# Side-chain swaps in a minibinder against CutA

Target, the bacterial divalent-cation tolerance protein CutA: MLDKNTVTHAAPDAVVVLCTAPDEATAQELAAKALGEQLAACVTLLPGATSLYYWEGKLEQEYEVQMVLKSDTARQQALLTCLKTHHPYQTPELLVIPVIHGDEDYLSWLNASLR

Starting binder, 88 residues: SAEVFRELLRGLKDIDNIDFAALREAVRRLRDAVEAAGGTPEALGTYRRIQSLVEELEREVDPDTVTRIQRLLRRLMRQIGVNSADVQ

Predicted complex (target, then binder):
Amino acid sequence: MLDKNTVTHAAPDAVVVLCTAPDEATAQELAAKALGEQLAACVTLLPGATSLYYWEGKLEQEYEVQMVLKSDTARQQALLTCLKTHHPYQTPELLVIPVIHGDEDYLSWLNASLR
Amino acid sequence: SAEVFRELLRGLKDIDNIDFAALREAVRRLRDAVEAAGGTPEALGTYRRIQSLVEELEREVDPDTVTRIQRLLRRLMRQIGVNSADVQ
């Protein structure tokens, strides 16, 4: 009997992109662009975010909408470009988080949605 | 008024092609919008930061400075009750 040390498939190709928008209308417009171009399968909008950061020694506070965009590795750069191009800020928050594991049925849906 | 915010945001959209004379004029009219909304110390403070950053931007165009102005414009809109849906 052969010892079975099967290397399972590596992490899925899915990514999550984080982007903040200054308001709900802007977040919805960015989401519509990303979804309409099939660069994201799903966009979750979380209103009521408070962003705190230092700028030139001052503690700034902004009220924003957190966007959570589900996409894949093949599309991540095009998604970032789409978001940056349509974003009202010159330098928006744009971060990519790789998905290391996910539910197979959900990931299958995500892949099918991006086709 | 939403119009002055639209003008300012549109004027900053293309960092390589900013019309500073138009931008300064719009900043001057922005003060009128703040005063019309009650001229609170908070709103006037935000306005003066925008004014100062626009002057800085004219001396040295910088993407970070543009982003700061854009953030402050959105903050000012909230402070004086301009609906973001009326501004693109």

The site on CutA combines an acidic stretch (E56, E60, E62, E64), the aromatic rings of Y53 and W55, and loops carrying P22, D23 and P88 through T91. The binder meets it mainly with helix 4, supported by helix 3. The structures are computed rather than measured, so read every effect on binding as a prediction.

Each variant is made from, and compared with, the working design: the best so far, initially the starting binder.

## 1. R49→K and R75→P

The binder is altered by R49→K and R75→P, and its predicted grip loosens greatly. R49 in helix 3 and R75 in helix 4 form salt bridges to target E60, with R75 also reaching E62. The variant cannot be placed reliably on CutA. Proline probably disrupts the helix as well as removing a charge, although neither swap is tested alone.

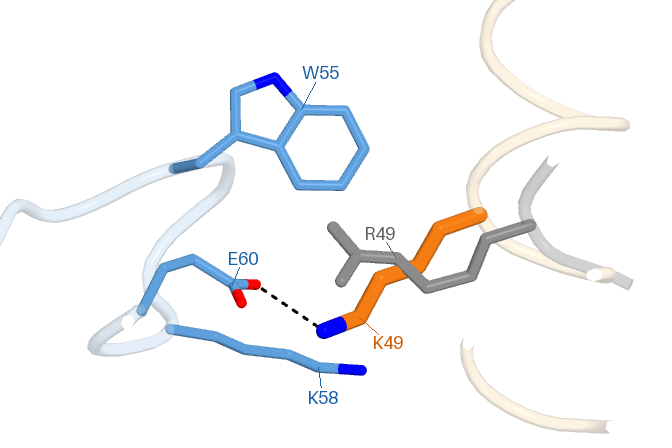
R49→K near target W55, K58 and E60, with the old side chain gray, the new one orange and target residues blue. Dashes in these pictures mark polar contacts in a single prediction; the text counts only contacts that most of the models share.

## 2. I15→V and R68→T

Within the binder, I15→V and R68→T decrease predicted affinity. Loop residue I15 rests against target Q90, and R68 in helix 4 against W55. The shorter replacements may fail to reach these partners, but the modelled complex is too uncertain to tell.

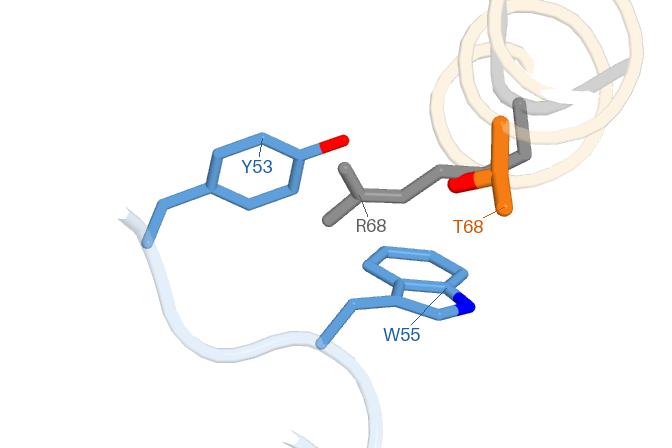
R68→T near target Y53 and W55.

## 3. R71→K

With R71→K, the variant is expected to bind much like the working design. Lysine in helix 4 keeps the contact with target Y89 but loses the salt bridge to E64, so that particular pairing appears dispensable.

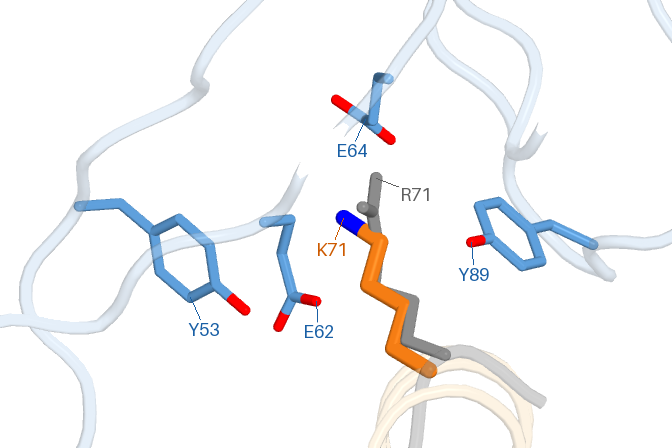
R71→K among target Y53, E62, E64 and Y89.

## 4. T40→S and V61→N

Swapping T40→S and V61→N leaves the predicted grip about as it was. Both positions lie in binder loops and make no lasting contact with CutA before or after.

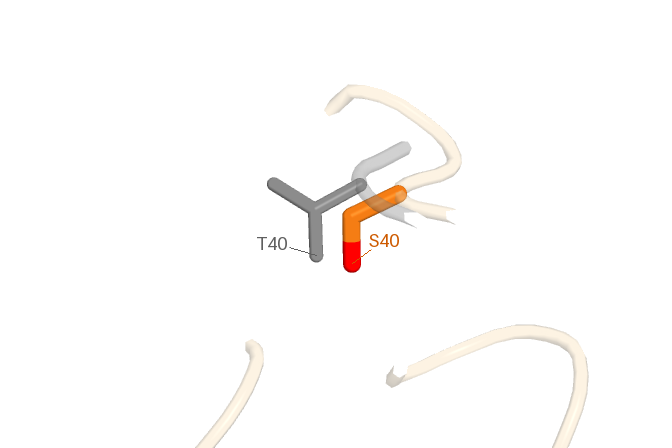
T40→S, with no target residue near enough to draw.

## 5. I15→Y and R71→M

Together, I15→Y and R71→M decrease computed affinity. The swaps replace the side chain touching target Q90 and remove the charge paired with target E64. No dependable bound arrangement emerges, and this variant cannot separate their effects.

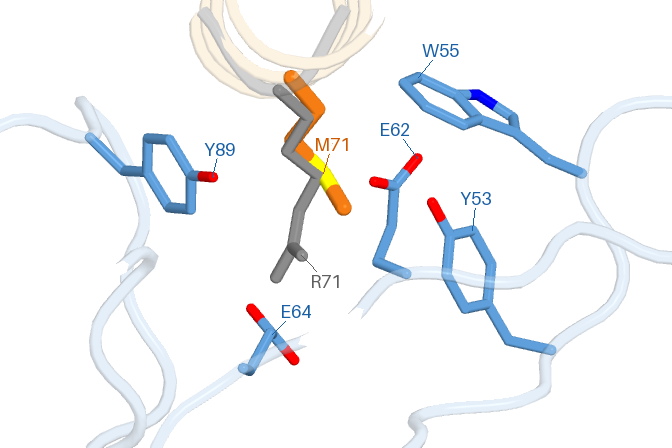
R71→M among target Y53, W55, E62, E64 and Y89.

## 6. R71→M

With R71→M alone, predicted binding is far looser, and the binder's placement is uncertain. Since lysine is tolerated, position 71 probably needs a positive charge near the acidic strand. The loss is milder alongside I15→Y, for reasons the contacts do not reveal.

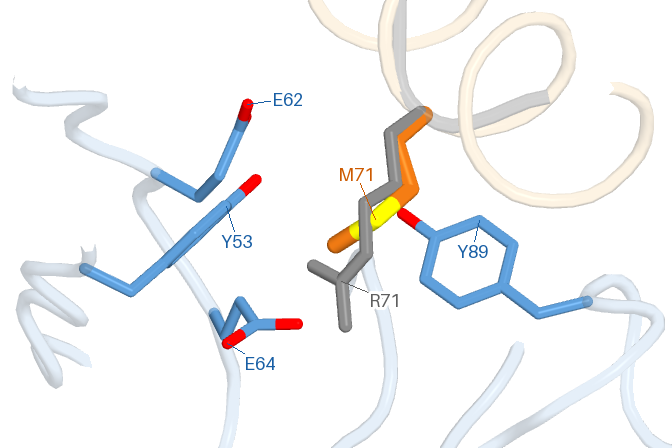
R71→M laid onto the working design's pose, near target Y53, E62, E64 and Y89.

## 7. D64→A

The binder takes D64→A with little change in modelled grip. Early in helix 4, aspartate only grazes target W55, and alanine only grazes T91. A new contact between binder R78 and target Y63 brings no evident benefit.

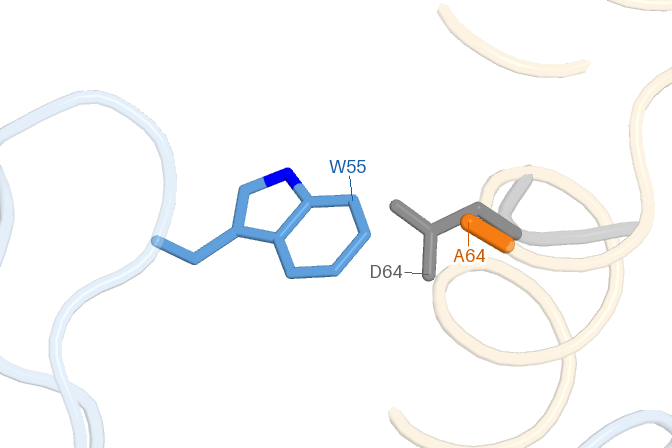
D64→A near target W55.

## 8. R78→V

The R78→V swap leaves predicted affinity essentially unaltered. Arginine in helix 4 bridges to target E62, whereas valine finds no steady partner. The bridge may be redundant because binder R75 also engages E62.

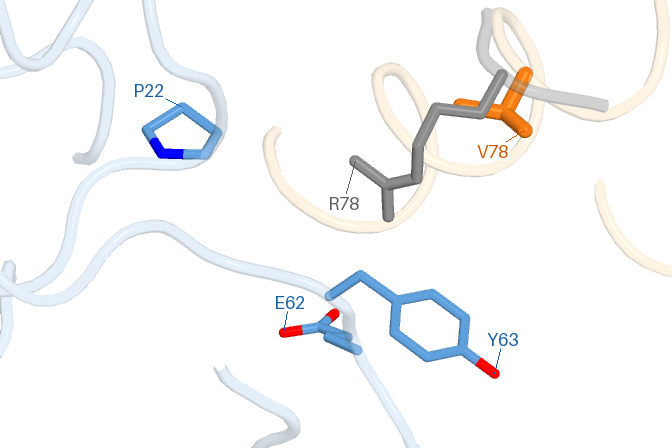
R78→V near target P22, E62 and Y63.

## 9. E56→R

With E56→R, the binder is predicted to hold CutA more tightly. Binder E56 in helix 3 sits close to the target's own E56, placing negative charges together. Arginine turns that likely repulsion into a salt bridge. This variant replaces the starting binder as the working design.

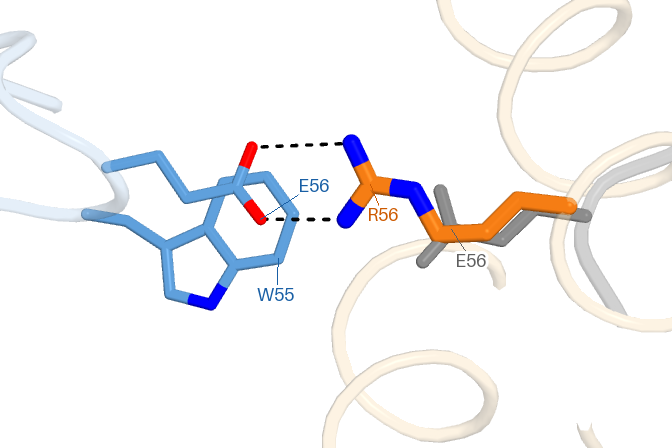
Binder E56→R near target W55 and E56.

## 10. I15→L and R49→W

Altering the binder by I15→L and R49→W loosens its predicted grip. Leucine keeps the contact with target Q90. Tryptophan lies against target W55 and E60, removing a like-charge encounter with K58 but also the E60 salt bridge. Losing that bridge is a plausible cause, though leucine may contribute.

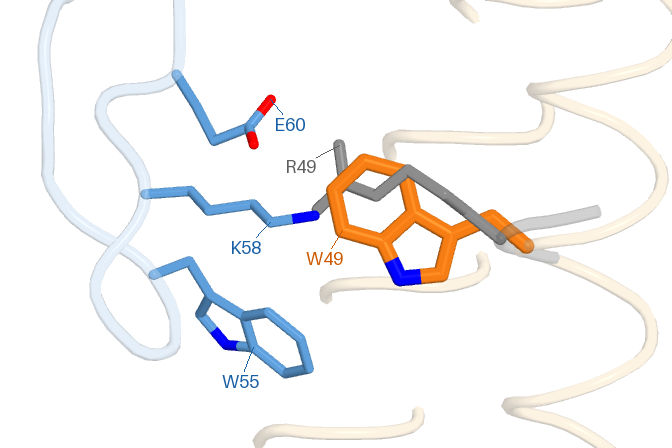
R49→W near target W55, K58 and E60.

## 11. D64→F

The D64→F swap does not appreciably alter computed affinity. In the working design, aspartate touches and hydrogen-bonds to target W55. Phenylalanine leans on T91 instead, while binder T67 gains hydrogen bonds to target T91 and the Q90 backbone. The trade appears even, and the swap is not kept here.

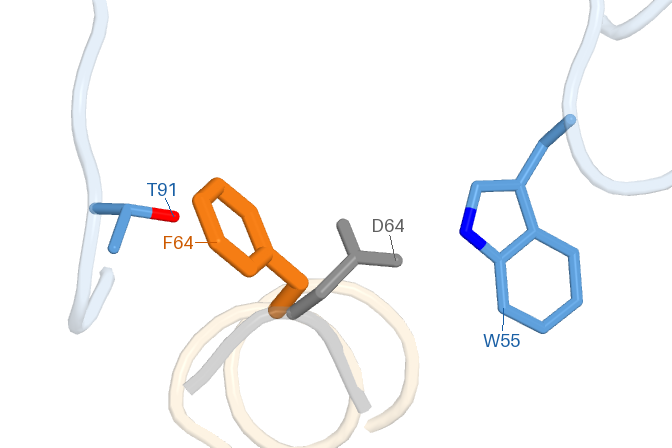
D64→F near target W55 and T91.

## 12. L53→F

With L53→F, binding is expected to be looser. Both side chains reach from helix 3 to target W55, so the contacts do not explain the loss. The larger, flatter ring may simply fit less well.

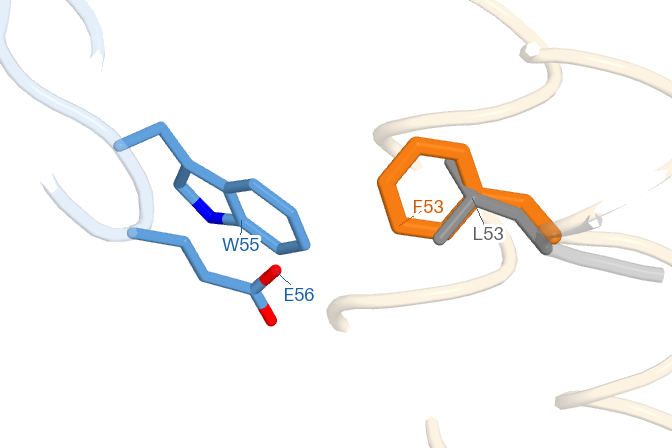
L53→F near target W55 and E56.

## 13. R49→W and T67→Y

The binder is altered by R49→W and T67→Y, loosening its modelled grip. Tryptophan again gives up the bridge to target E60. Tyrosine in helix 4 meets target Y89 and T91 but lacks threonine's hydrogen bond to the T91 backbone. Added packing, including some by binder Q70 and R71, apparently fails to repay these polar losses, though neither swap is isolated.

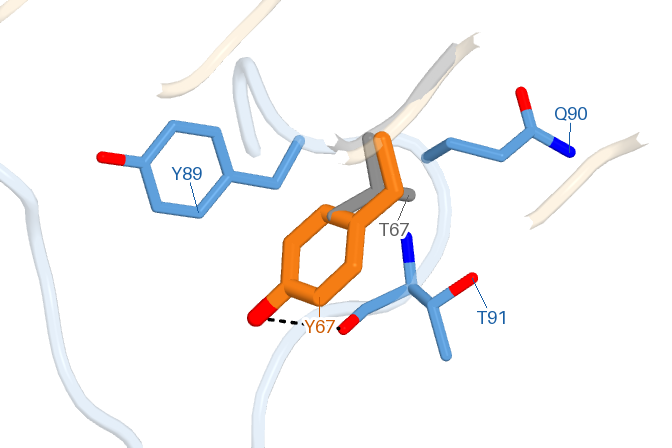
T67→Y near target Y89, Q90 and T91.

## 14. V66→L and Q70→Y

Within helix 4, V66→L and Q70→Y decrease predicted affinity. Glutamine hydrogen-bonds to the target backbone at P88 and Q90, whereas tyrosine only rests against P88 and Y89. Position 66 nearly loses touch with Q90, and binder T67 shifts its hydrogen bond from target T91 to Q90. Losing glutamine's bonds is a likely but unproven cause.

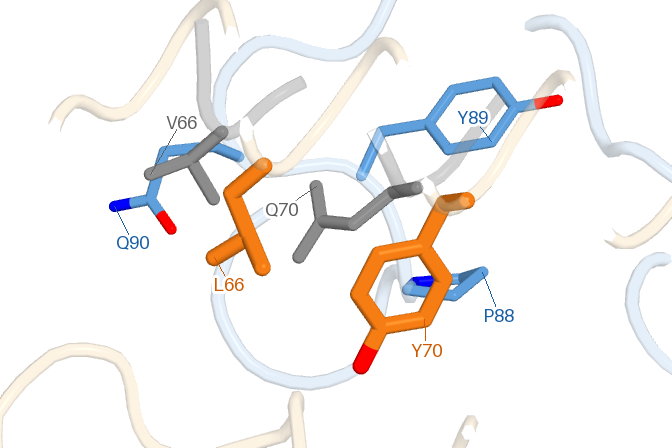
Q70→Y and V66→L near target P88, Y89 and Q90.

## 15. D64→F and R68→M

With D64→F and R68→M, predicted binding is tighter. Phenylalanine again trades target W55 for T91. Methionine loses arginine's hydrogen bond to target Y53 but stays against W55 and adds contact with E60. Since D64→F alone is neutral, the gain points to methionine, by itself or with phenylalanine; its flexible, nonpolar chain may suit the tryptophan ring. Both swaps are carried forward.

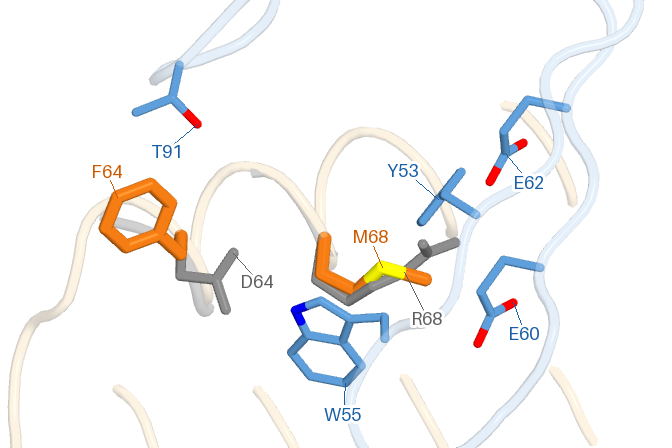
R68→M and D64→F near target Y53, W55, E60, E62 and T91.

## 16. V66→L and R74→F

Swapping V66→L and R74→F tightens the computed grip. In helix 4, phenylalanine gives up the salt bridge to target D23, keeps P22 and P88, and adds Y89. Leucine maintains contact with Q90. Elsewhere, binder K13 gains a hydrogen bond to the target's T85 backbone, while F64 leaves target T91.

An aromatic ring among prolines and a tyrosine is a reasonable explanation, but neither swap is tested alone. Both enter the working design.

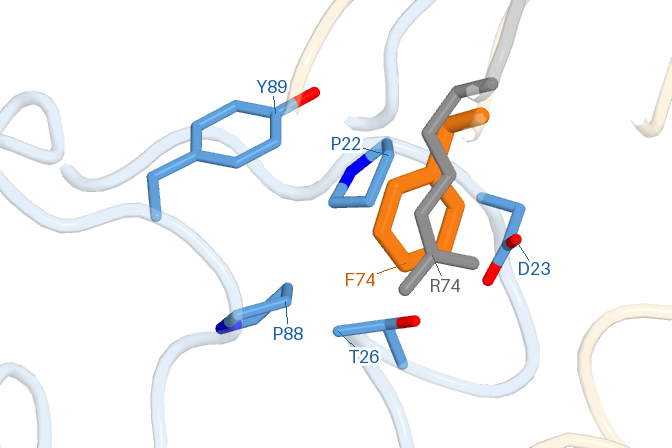
R74→F near target P22, D23, P88 and Y89.

## 17. S84→Y

The S84→Y swap leaves expected affinity about the same. This loop position exchanges a hydrogen bond to target D23 for packing against D23 and T26, and binder Q88 moves its hydrogen bond from target T26 to E29. The changes seem to balance, and serine stays.

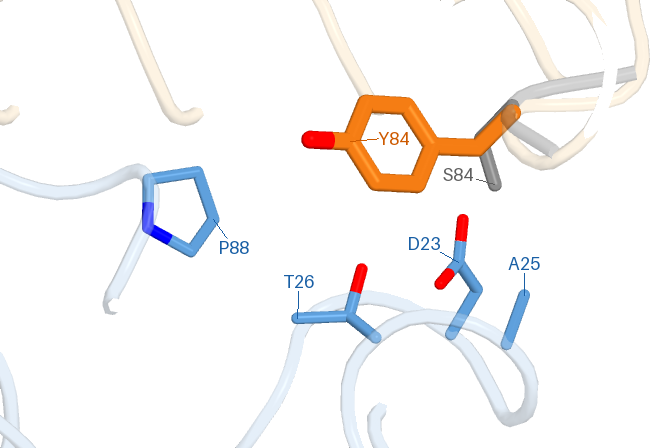
S84→Y near target D23, A25, T26 and P88.

## 18. L66→S and F74→E

With L66→S and F74→E, the binder is predicted to bind far more loosely. Serine scarcely reaches target Q90. Glutamate gives up the ring's contacts with target P22, P88 and Y89 and puts a negative charge beside D23. Binder K13 and Q70 also lose hydrogen bonds to the target backbone. Lost packing and repulsion probably compound each other.

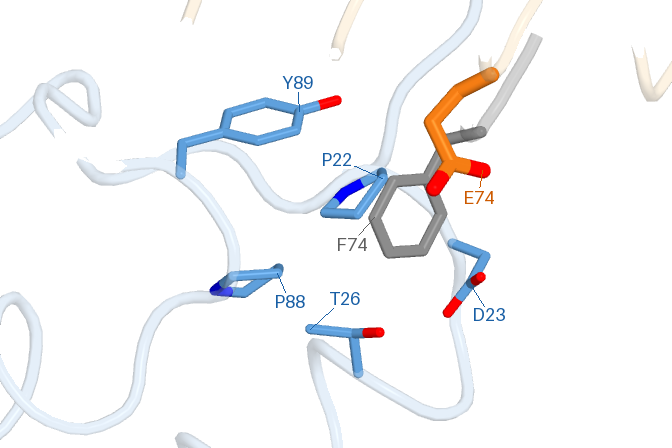
F74→E near target P22, D23, P88 and Y89.

## 19. K13→V and R75→I

Altering the binder by K13→V and R75→I loosens its predicted grip. Lysine in helix 1 hydrogen-bonds to the target backbone at T85 and H87, while valine merely brushes Q90. Isoleucine touches target E62 but cannot replace arginine's bridges to E60 and E62. Either loss could matter, and a new bridge from binder R71 to E62 does not appear to compensate.

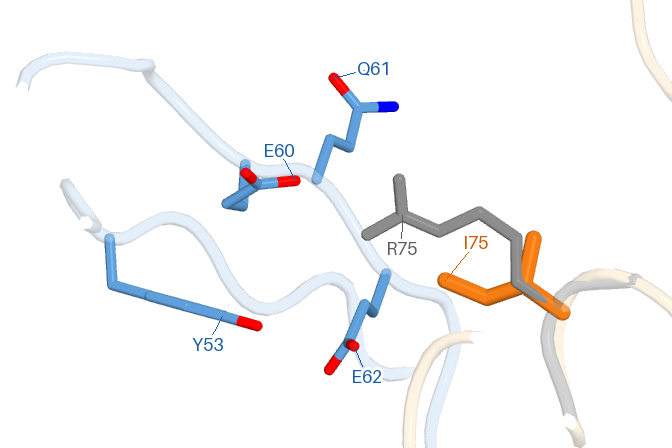
R75→I near target Y53, E60, Q61 and E62.

## What CutA wants from a binder

The best design is variant 16, which carries E56→R, D64→F, V66→L, R68→M and R74→F and is predicted to bind far better than the start.

Its sequence: SAEVFRELLRGLKDIDNIDFAALREAVRRLRDAVEAAGGTPEALGTYRRIQSLVERLEREVDPFTLTMIQRLLFRLMRQIGVNSADVQ

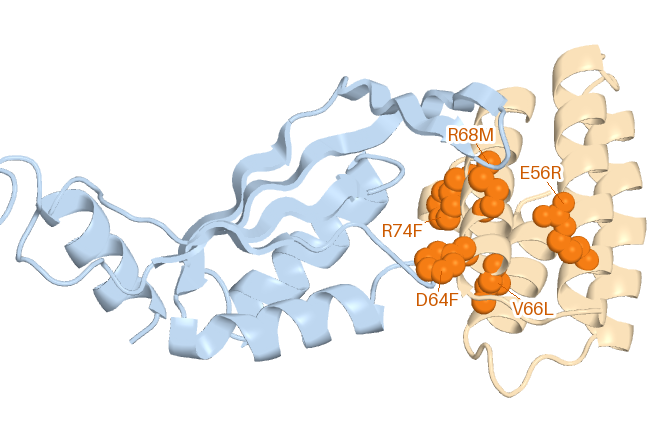
The whole final complex, with the target pale blue, the binder pale orange and side chains that differ from the start as orange spheres.

The predictions favor positive charge facing CutA's acidic stretch: arginine at binder position 56, and arginine or lysine at 71. Paired swaps also suggest keeping R49 and R75 opposite target E60 and E62.

They favor nonpolar side chains of suitable shape beside the target's rings, with binder L53 and M68 against W55, and F74 among P22, P88 and Y89. Binder I15 and L66 cover target Q90. The target backbone from T85 to T91 appears best served by the hydrogen bonding of binder K13, T67 and Q70, though that evidence also comes from paired swaps.

Binder positions 40, 61, 64, 78 and 84 tolerate the replacements tried. The predictions argue against an uncharged residue at 71 and phenylalanine at 53 and, less directly, against proline within helix 4, an acid beside target D23, and aromatic bulk in place of the polar side chains at 49, 67 and 70.